Researcher: The target is a bacterial HicA family toxin from a type II toxin-antitoxin system.

Target sequence: MSKKEKLLRRFLSRPTDFTWDELVSLLGGFNFNLNNSSGSSHCCFVSGDDPSKVIRTCRPHPSPILKNYQIREIIKFLEEEELLP

Starting nanobody, numbered sequentially along the chain: EVQLVESGGGLVQAGDSLRLSCTASGRTSSIALVAWFRQAPGKEREFVSVIRWFFGLTDYADSVRGRFSISADSAKNTVYLQMNSLKPEDTAVYYCAVRRTSYFRGIGDEDEYDHWGQGTQVTVSS

A model of the two together, with the target as the first chain:
């Protein structure tokens, strides 16, 4: 099982220790790339496949560990966009 | 340009196994999904299986689920279709195809795929 495959399985398990850097790597594998240069004051991940598709989420502070609601919202997005089978 | 080459086809007996390979070359960084389709004589091309490049997320047509397994070796730009418990009804030309979009909507629609291989013949005798 590849590192990316293991990372996705871990994310879908709704872990309590998933970091921002892990999220950047995971979403990059779906061709969602972090974009801090927009006119927005918030971080977002933009789809390279369809620039109208955006995941808006912020790096958590002070810990880099994602909040539970961030994980839930991103999983919902992946399901609704049919990025998971 | 992306180019796809299938291999591994042949003549086998019912109950046998066979492994097909699809090797991609050229502009492979744009590939999101790799699928196998098959076309039996006189029939329309039908979806068999699909894999998401890098994540190992898969789906299968009902007719092959549990017998066929799709996998990828991204270091070799190669996707495999392991076909177990082969039946005469599995006789077809097998094609690999690639698409740039990563969502699973429309995976059975051949018009959604950008590039196709030449095909490899699989013949299963009783």
């Amino acid at each position: 099982m590849s590192k990316k495959e293991k990372l996705l399985r871990r994310f879908l398990s709704r872990p309590t220790d998933f970091t921002w850097d892990e999220l950047v790597s995971l979403l990059g594998g779906f061709n969602f790339n972090l974009n801090n240069s927009s006119g927005s004051s918030h971080c977002c991940f933009v789809s390279g496949d369809d620039p109208s598709k955006v995941i808006r989420t912020c790096r958590p502070h002070p810990s880099p560990i994602l909040k539970n609601y961030q994980i839930r919202e991103i999983i919902k997005f992946l399901e609704e966009e049919e990025l998971l089978p | 340009e992306v180019q796809l080459v299938e291999s591994g086809g042949g003549l086998v007996q019912a109950g046998d196994s066979l492994r097909l390979s699809c090797t991609a070359s050229g502009r492979t960084s744009s590939i999101a999904l790799v699928a196998w389709f098959r076309q039996a004589p006189g029939k329309e091309r039908e979806f068999v299986s699909v894999i998401r490049w890098f994540f190992g997320l898969t789906d299968y047509a009902d007719s092959v689920r549990g017998r066929f397994s799709i996998s990828a070796d991204s270091a070799k730009n190669t996707v495999y279709l392991q076909m177990n418990s082969l039946k005469p009804e599995d006789t077809a030309v097998y094609y690999c195809a690639v698409r740039r979009t990563s969502y699973f909507r429309g995976i059975g629609d051949e018009d959604e795929y950008d590039h196709w291989g030449q095909g490899t013949q699989v013949t299963v005798s009783s």

Modeller: All structures and binding effects here are computational predictions, with no experimental measurement behind them.

Researcher: What does R105Y, in the binder's CDR3, do in the first trial?

Modeller: It is predicted to bind worse. R105 rests against the target's E82 and hydrogen-bonds to it through its own backbone. The tyrosine variant has no reliable placement on the target, but a positive side chain plausibly suits this acidic spot better.

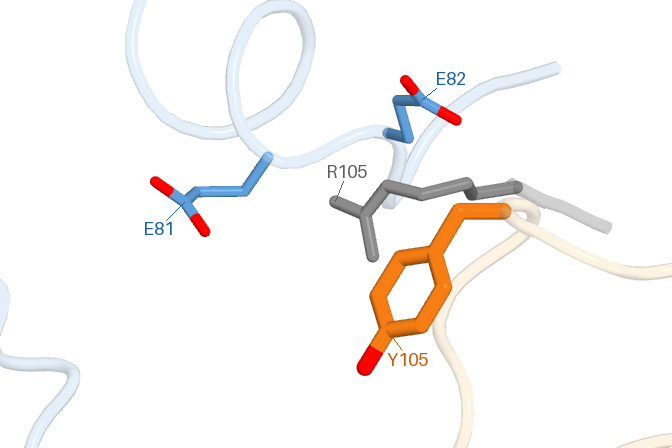
R105Y near target E81 and E82, with the old side chain gray, the new one orange and target residues blue. Dashes in these pictures mark polar contacts in a single prediction; some don't hold up in repeat predictions, and the text doesn't count them.

Researcher: What about F55A in CDR2 with Y103V in CDR3?

Modeller: The modelled interaction gets weaker, and the binding geometry becomes uncertain. F55 lies against the target's K4, L8, L26, G29 and F30, a largely nonpolar patch that alanine could hardly fill. Y103 leans on target L83, so either edit could be responsible.

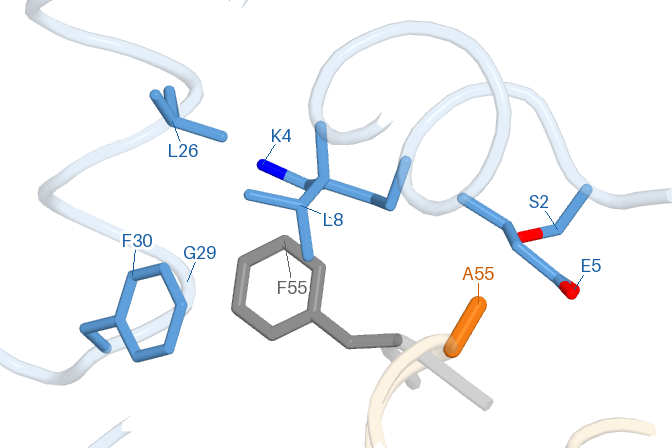
F55A, with the variant laid onto the earlier design's pose, near target K4, L8, L26, G29 and F30.

Researcher: And T101N in CDR3?

Modeller: That is predicted to bind better and becomes the incumbent. Threonine and asparagine both only graze target D49, and the binder's R105 loses its backbone hydrogen bond to E82, so the contacts don't explain the gain.

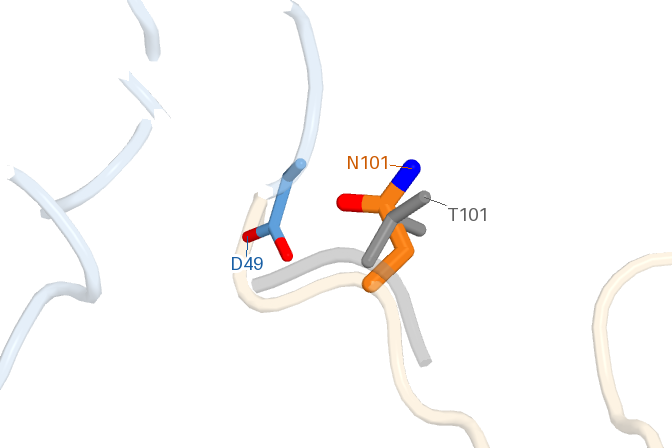
T101N beside target D49.

Researcher: How does L57Q in CDR2 fare with F104Y in CDR3?

Modeller: The pair is predicted to bind worse. In the incumbent, L57 touches the target's L8, F30, L84 and P85, while F104 covers L83, L84 and P85 and shares a backbone-to-backbone hydrogen bond with E82. The variant cannot be placed reliably. Both edits bring polar groups to a greasy surface, which may be the cost.

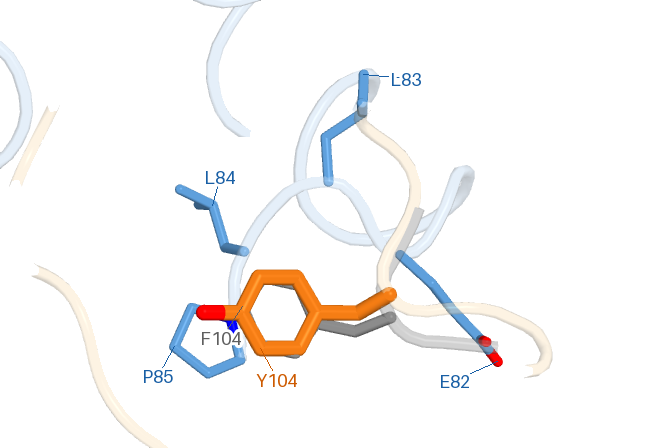
F104Y with target E82, L83, L84 and P85.

Researcher: What happens with S102P and D109R, both in CDR3?

Modeller: The modelled interaction gets stronger, and both edits are carried forward. Serine's hydrogen bond to target D49 gives way to proline resting against that residue, while the binder's F55 loses touch with L26. Position 109 makes no lasting contact before or after. Proline may stiffen the loop, or the added positive charge may suit the acidic site; this trial cannot separate them.

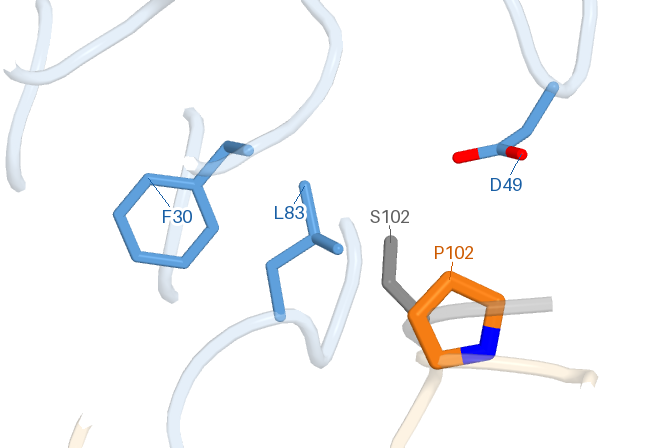
S102P with target F30, D49 and L83.

Researcher: Take R52N and F54V, in CDR2.

Modeller: This design is predicted to bind far better and is the new incumbent. R52 only brushed target G29, and N52 makes no persistent contact. F54's backbone hydrogen bond to target S2 is replaced by valine nestling against K4 and G29, and the binder's F55 regains L26. Smaller neighbours may let F55 seat more fully, though the credit belongs to the pair.

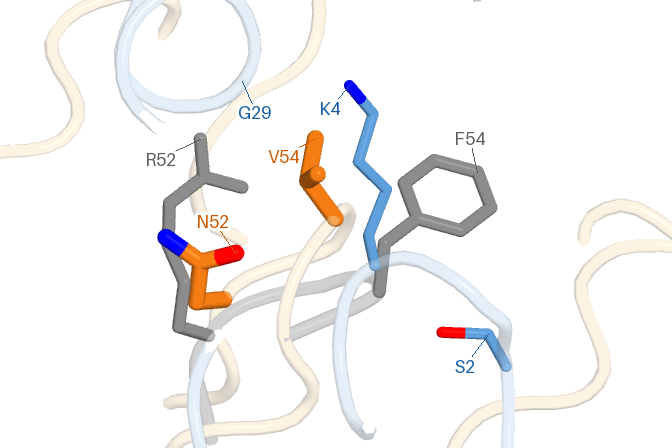
F54V and R52N near target S2, K4 and G29.

Researcher: What of V54F, F55W and D59Y in CDR2, plus F104M?

Modeller: The modelled interaction gets much weaker, with no dependable binding arrangement. The edits disturb V54 on the target's K4 and G29, F55 in its nonpolar patch, D59 against P85, and F104 along E82 to P85. Larger rings may crowd CDR2, but no single edit can be blamed.

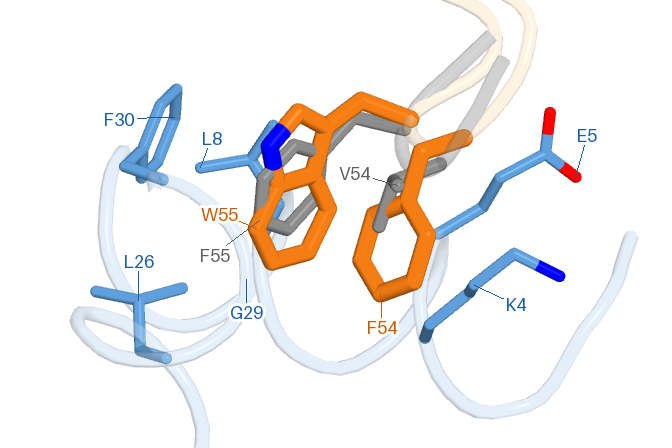
F55W and V54F near target K4, E5, L8, L26, G29 and F30.

Researcher: And A32G in CDR1, with R99K, R100Y and Y103S in CDR3?

Modeller: Together they are predicted to bind better, and all join the incumbent. Positions 32 and 99 have no stable target contact either way, and position 100 still just skims D49. Y103 lay against target E81 and L83, whereas serine hydrogen-bonds to E81's backbone. The binder's R105 loses its own bond to that backbone and sits near the like-charged K53, and F104 loses L84. Serine's new bond may help, but it isn't isolated.

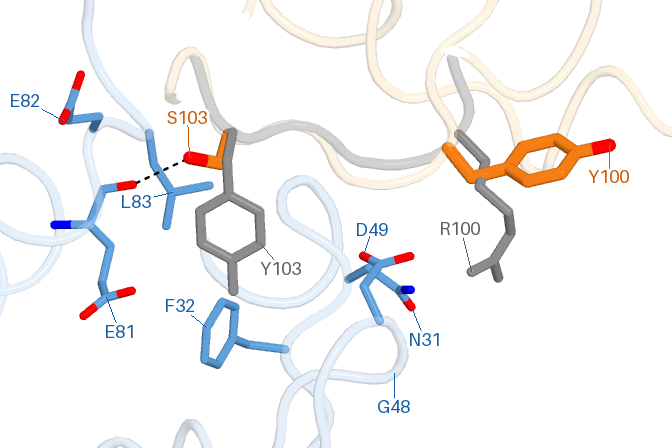
Y103S and R100Y near target D49, E81, E82 and L83.

Researcher: What do Y100E and S103T do from there?

Modeller: Predicted binding is about the same, so the incumbent stays. Glutamate grazes target D49 as tyrosine did. Threonine keeps the hydrogen bond to E81's backbone and adds one to E82's, and the binder's F104 regains L84. Those extra contacts bring no net benefit.

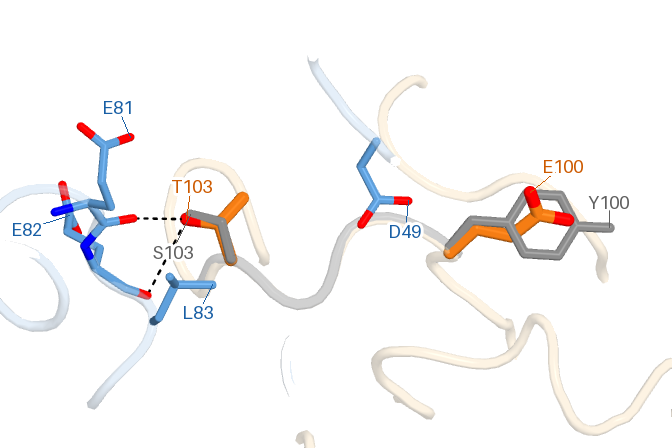
S103T and Y100E near target D49, E81, E82 and L83.

Researcher: How about F104L alone?

Modeller: It is predicted to bind far worse. The backbone hydrogen bond with target E82 survives, but where phenylalanine lay against E82, L83 and P85, leucine meets L84 and P85. The binder's L57 also loses L84. Being hydrophobic is apparently not enough here; the ring's broad, flat shape seems to matter.

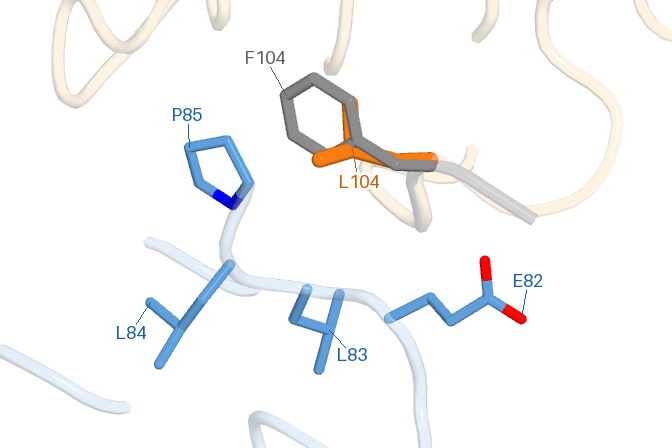
F104L with target E82, L83, L84 and P85.

Researcher: And G56E in CDR2 with F104P?

Modeller: The modelled interaction gets far weaker, and the complex is too uncertain to read contacts from. G56 lightly touches target E5, so glutamate could introduce repulsion. Proline at 104 removes both the aromatic ring and the backbone NH, which could undo the pairing with E82. Either might hurt.

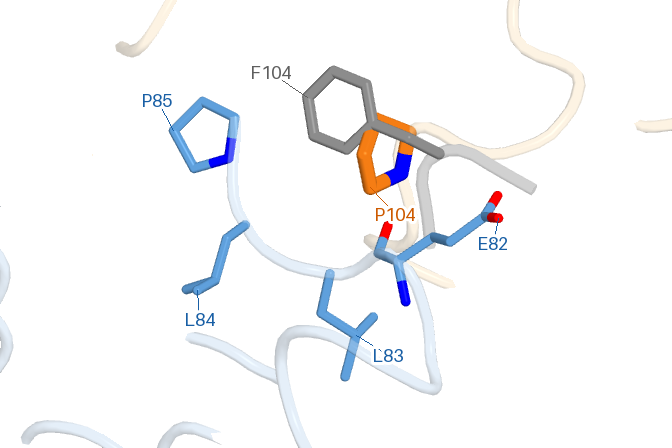
F104P with target E82, L83, L84 and P85.

Researcher: What does R105K change?

Modeller: The modelled interaction is essentially unchanged, and arginine stays. R105 forms salt bridges with the target's E81 and E82 and hydrogen-bonds to E80's backbone. Lysine loses that bond and the E82 bridge, but keeps the E81 bridge, still lies against both glutamates and remains near K53. Given the tyrosine result, a long, positive side chain seems to be what counts.

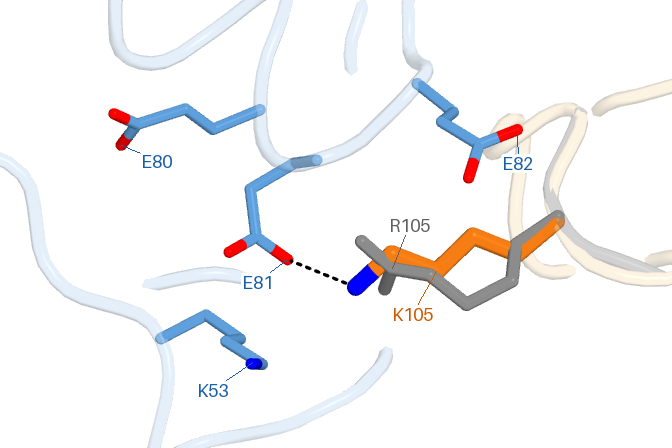
R105K among target K53, E80, E81 and E82.

Researcher: What about F55M with D59E?

Modeller: That pair is predicted to bind much worse. Methionine reaches the same target residues as F55, while glutamate loses D59's faint touch on P85. Elsewhere in the binder, L57 gains F30, F104 loses its side contact with E82, and R105 is no longer near K53. Perhaps a flexible chain fills the patch less well than a ring, though D59E may contribute.

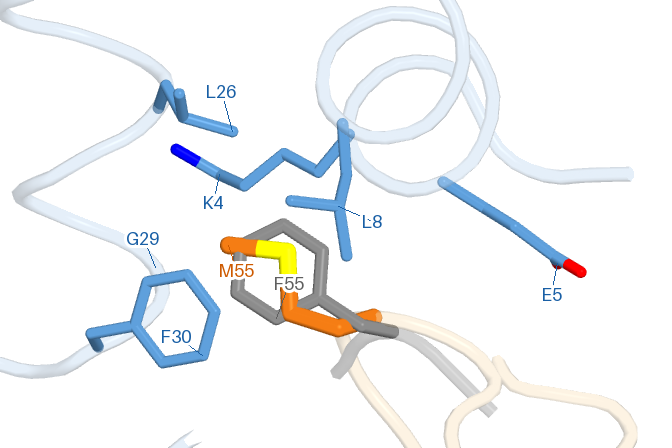
F55M with target K4, L8, L26, G29 and F30.

Researcher: And L57K with F104R?

Modeller: The modelled interaction gets much weaker, and no trustworthy complex emerges. L57 sits on the target's L8, L84 and P85, and F104 on E82, L83 and P85. Although acidic residues are nearby, both edits put charge onto mostly nonpolar surface, where shedding water would probably be costly.

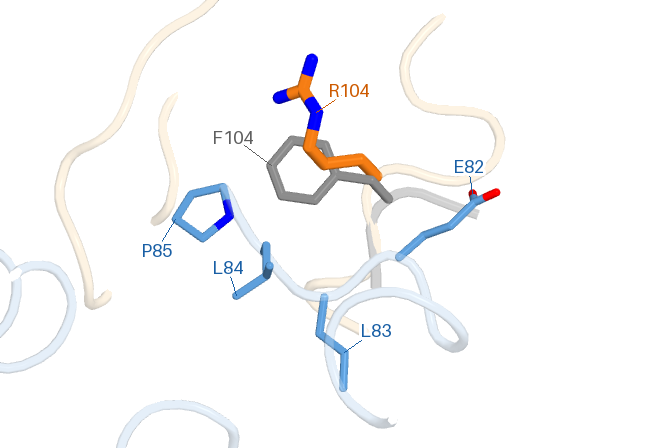
F104R with target E82, L83, L84 and P85.

Researcher: How does F104Y do by itself?

Modeller: It is predicted to bind worse, though the drop is smaller than with leucine. Tyrosine keeps the backbone bond with target E82 and lies across L83, L84 and P85, but no longer rests on E82. The binder's L57 loses L84, and R105 ends up farther from K53. The ring probably preserves some of the fit, while the hydroxyl may unsettle it.

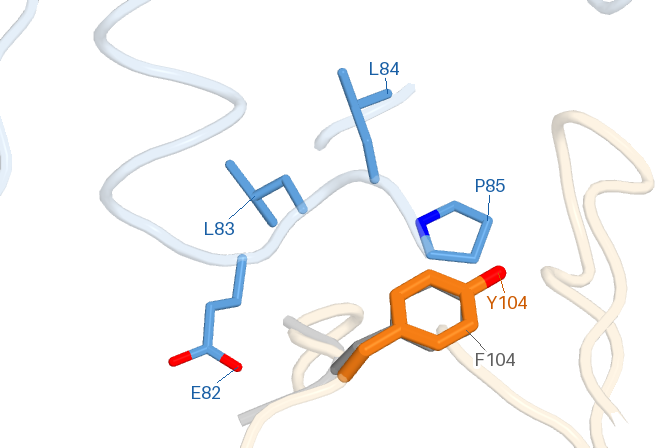
F104Y as a single edit, with target E82, L83, L84 and P85.

Researcher: What comes of L57M with F104V?

Modeller: The design is predicted to bind far worse. Methionine keeps the target's L8 and P85 but loses L84. Valine retains the backbone bond and its contact with E82, yet misses L83 and P85. The binder's S103 gains a hydrogen bond to E82's backbone, and R105 moves off K53. The thinner hydrophobic coverage is a likely cause, and both edits share in it.

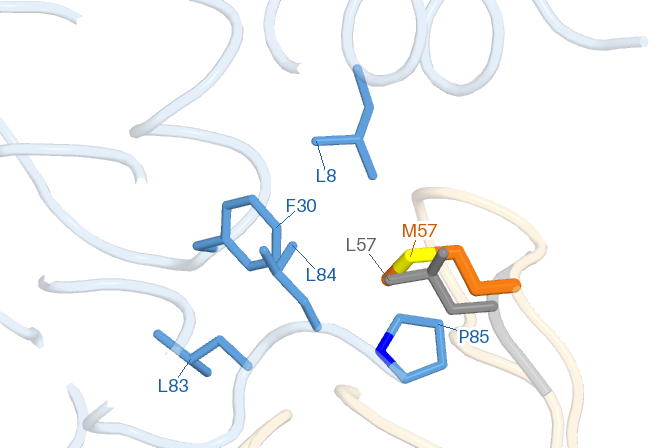
L57M with target L8, F30, L83, L84 and P85.

Researcher: And V54P with S103G?

Modeller: The modelled interaction gets far weaker. Proline keeps target G29 but loses K4, and glycine gives up the hydrogen bond to E81's backbone, only brushing E82 and L83. In the binder's CDR3, P102 loses L83, F104 trades its side contact with E82 for L84, and R105 is farther from K53. Both edits alter backbone flexibility, so either loop may be less well seated.

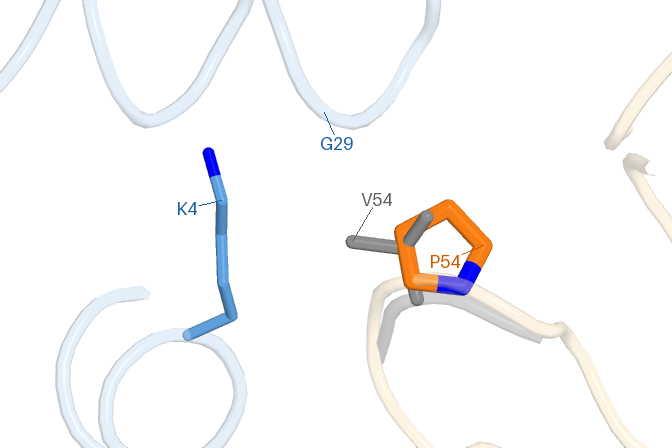
V54P beside target K4 and G29.

Researcher: What does Y100L do?

Modeller: Predicted binding holds roughly level, and the incumbent is kept. Leucine, like tyrosine, makes only glancing contact with target D49, suggesting that this side chain contributes little.

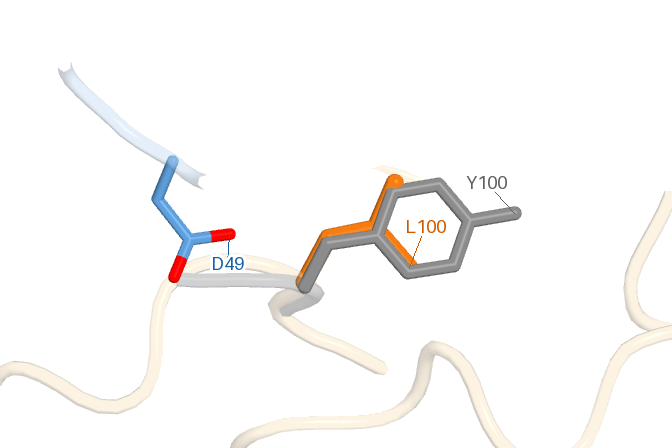
Y100L beside target D49.

Researcher: Which design is best overall?

Modeller: The incumbent carrying A32G, R52N, F54V, R99K, R100Y, T101N, S102P, Y103S and D109R. It is predicted to bind far better than the start, and its interface is modelled with confidence.

Its sequence: EVQLVESGGGLVQAGDSLRLSCTASGRTSSIGLVAWFRQAPGKEREFVSVINWVFGLTDYADSVRGRFSISADSAKNTVYLQMNSLKPEDTAVYYCAVKYNPSFRGIGREDEYDHWGQGTQVTVSS

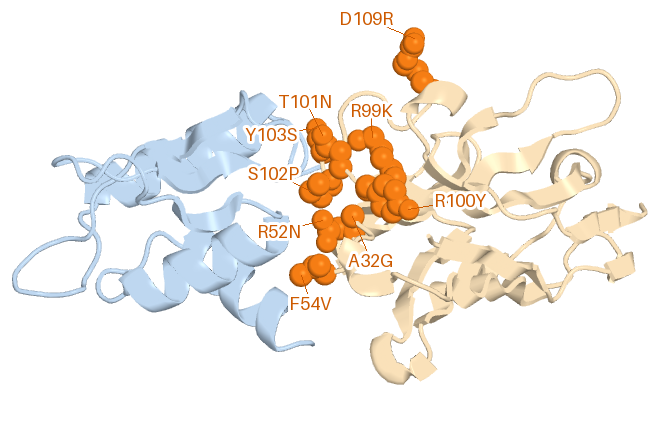
The whole final complex, with the target pale blue, the binder pale orange and side chains that differ from the start as orange spheres.

Researcher: What does this target want from a binder?

Modeller: The predictions favor hydrophobic coverage from CDR2 and CDR3, edged with polar contacts. In CDR2, that means phenylalanine at 55 on the target's K4, L8, L26, G29 and F30, a compact valine at 54, and leucine at 57 on L8, L84 and P85. Those preferences come from combined edits, so they are less certain individually.

The clearest preference is phenylalanine at binder position 104, covering the target's L83 and P85 while its backbone pairs with E82. Around it, the predictions favor asparagine at 101 by D49, proline at 102 against F30 and L83, serine or threonine at 103 bonding to E81's backbone, and arginine or lysine at 105 facing the glutamates. Position 100 appears tolerant.

They argue against replacing either phenylalanine, even conservatively, against polar or charged side chains at 57 and 104, and against swapping the positive charge at 105 for tyrosine.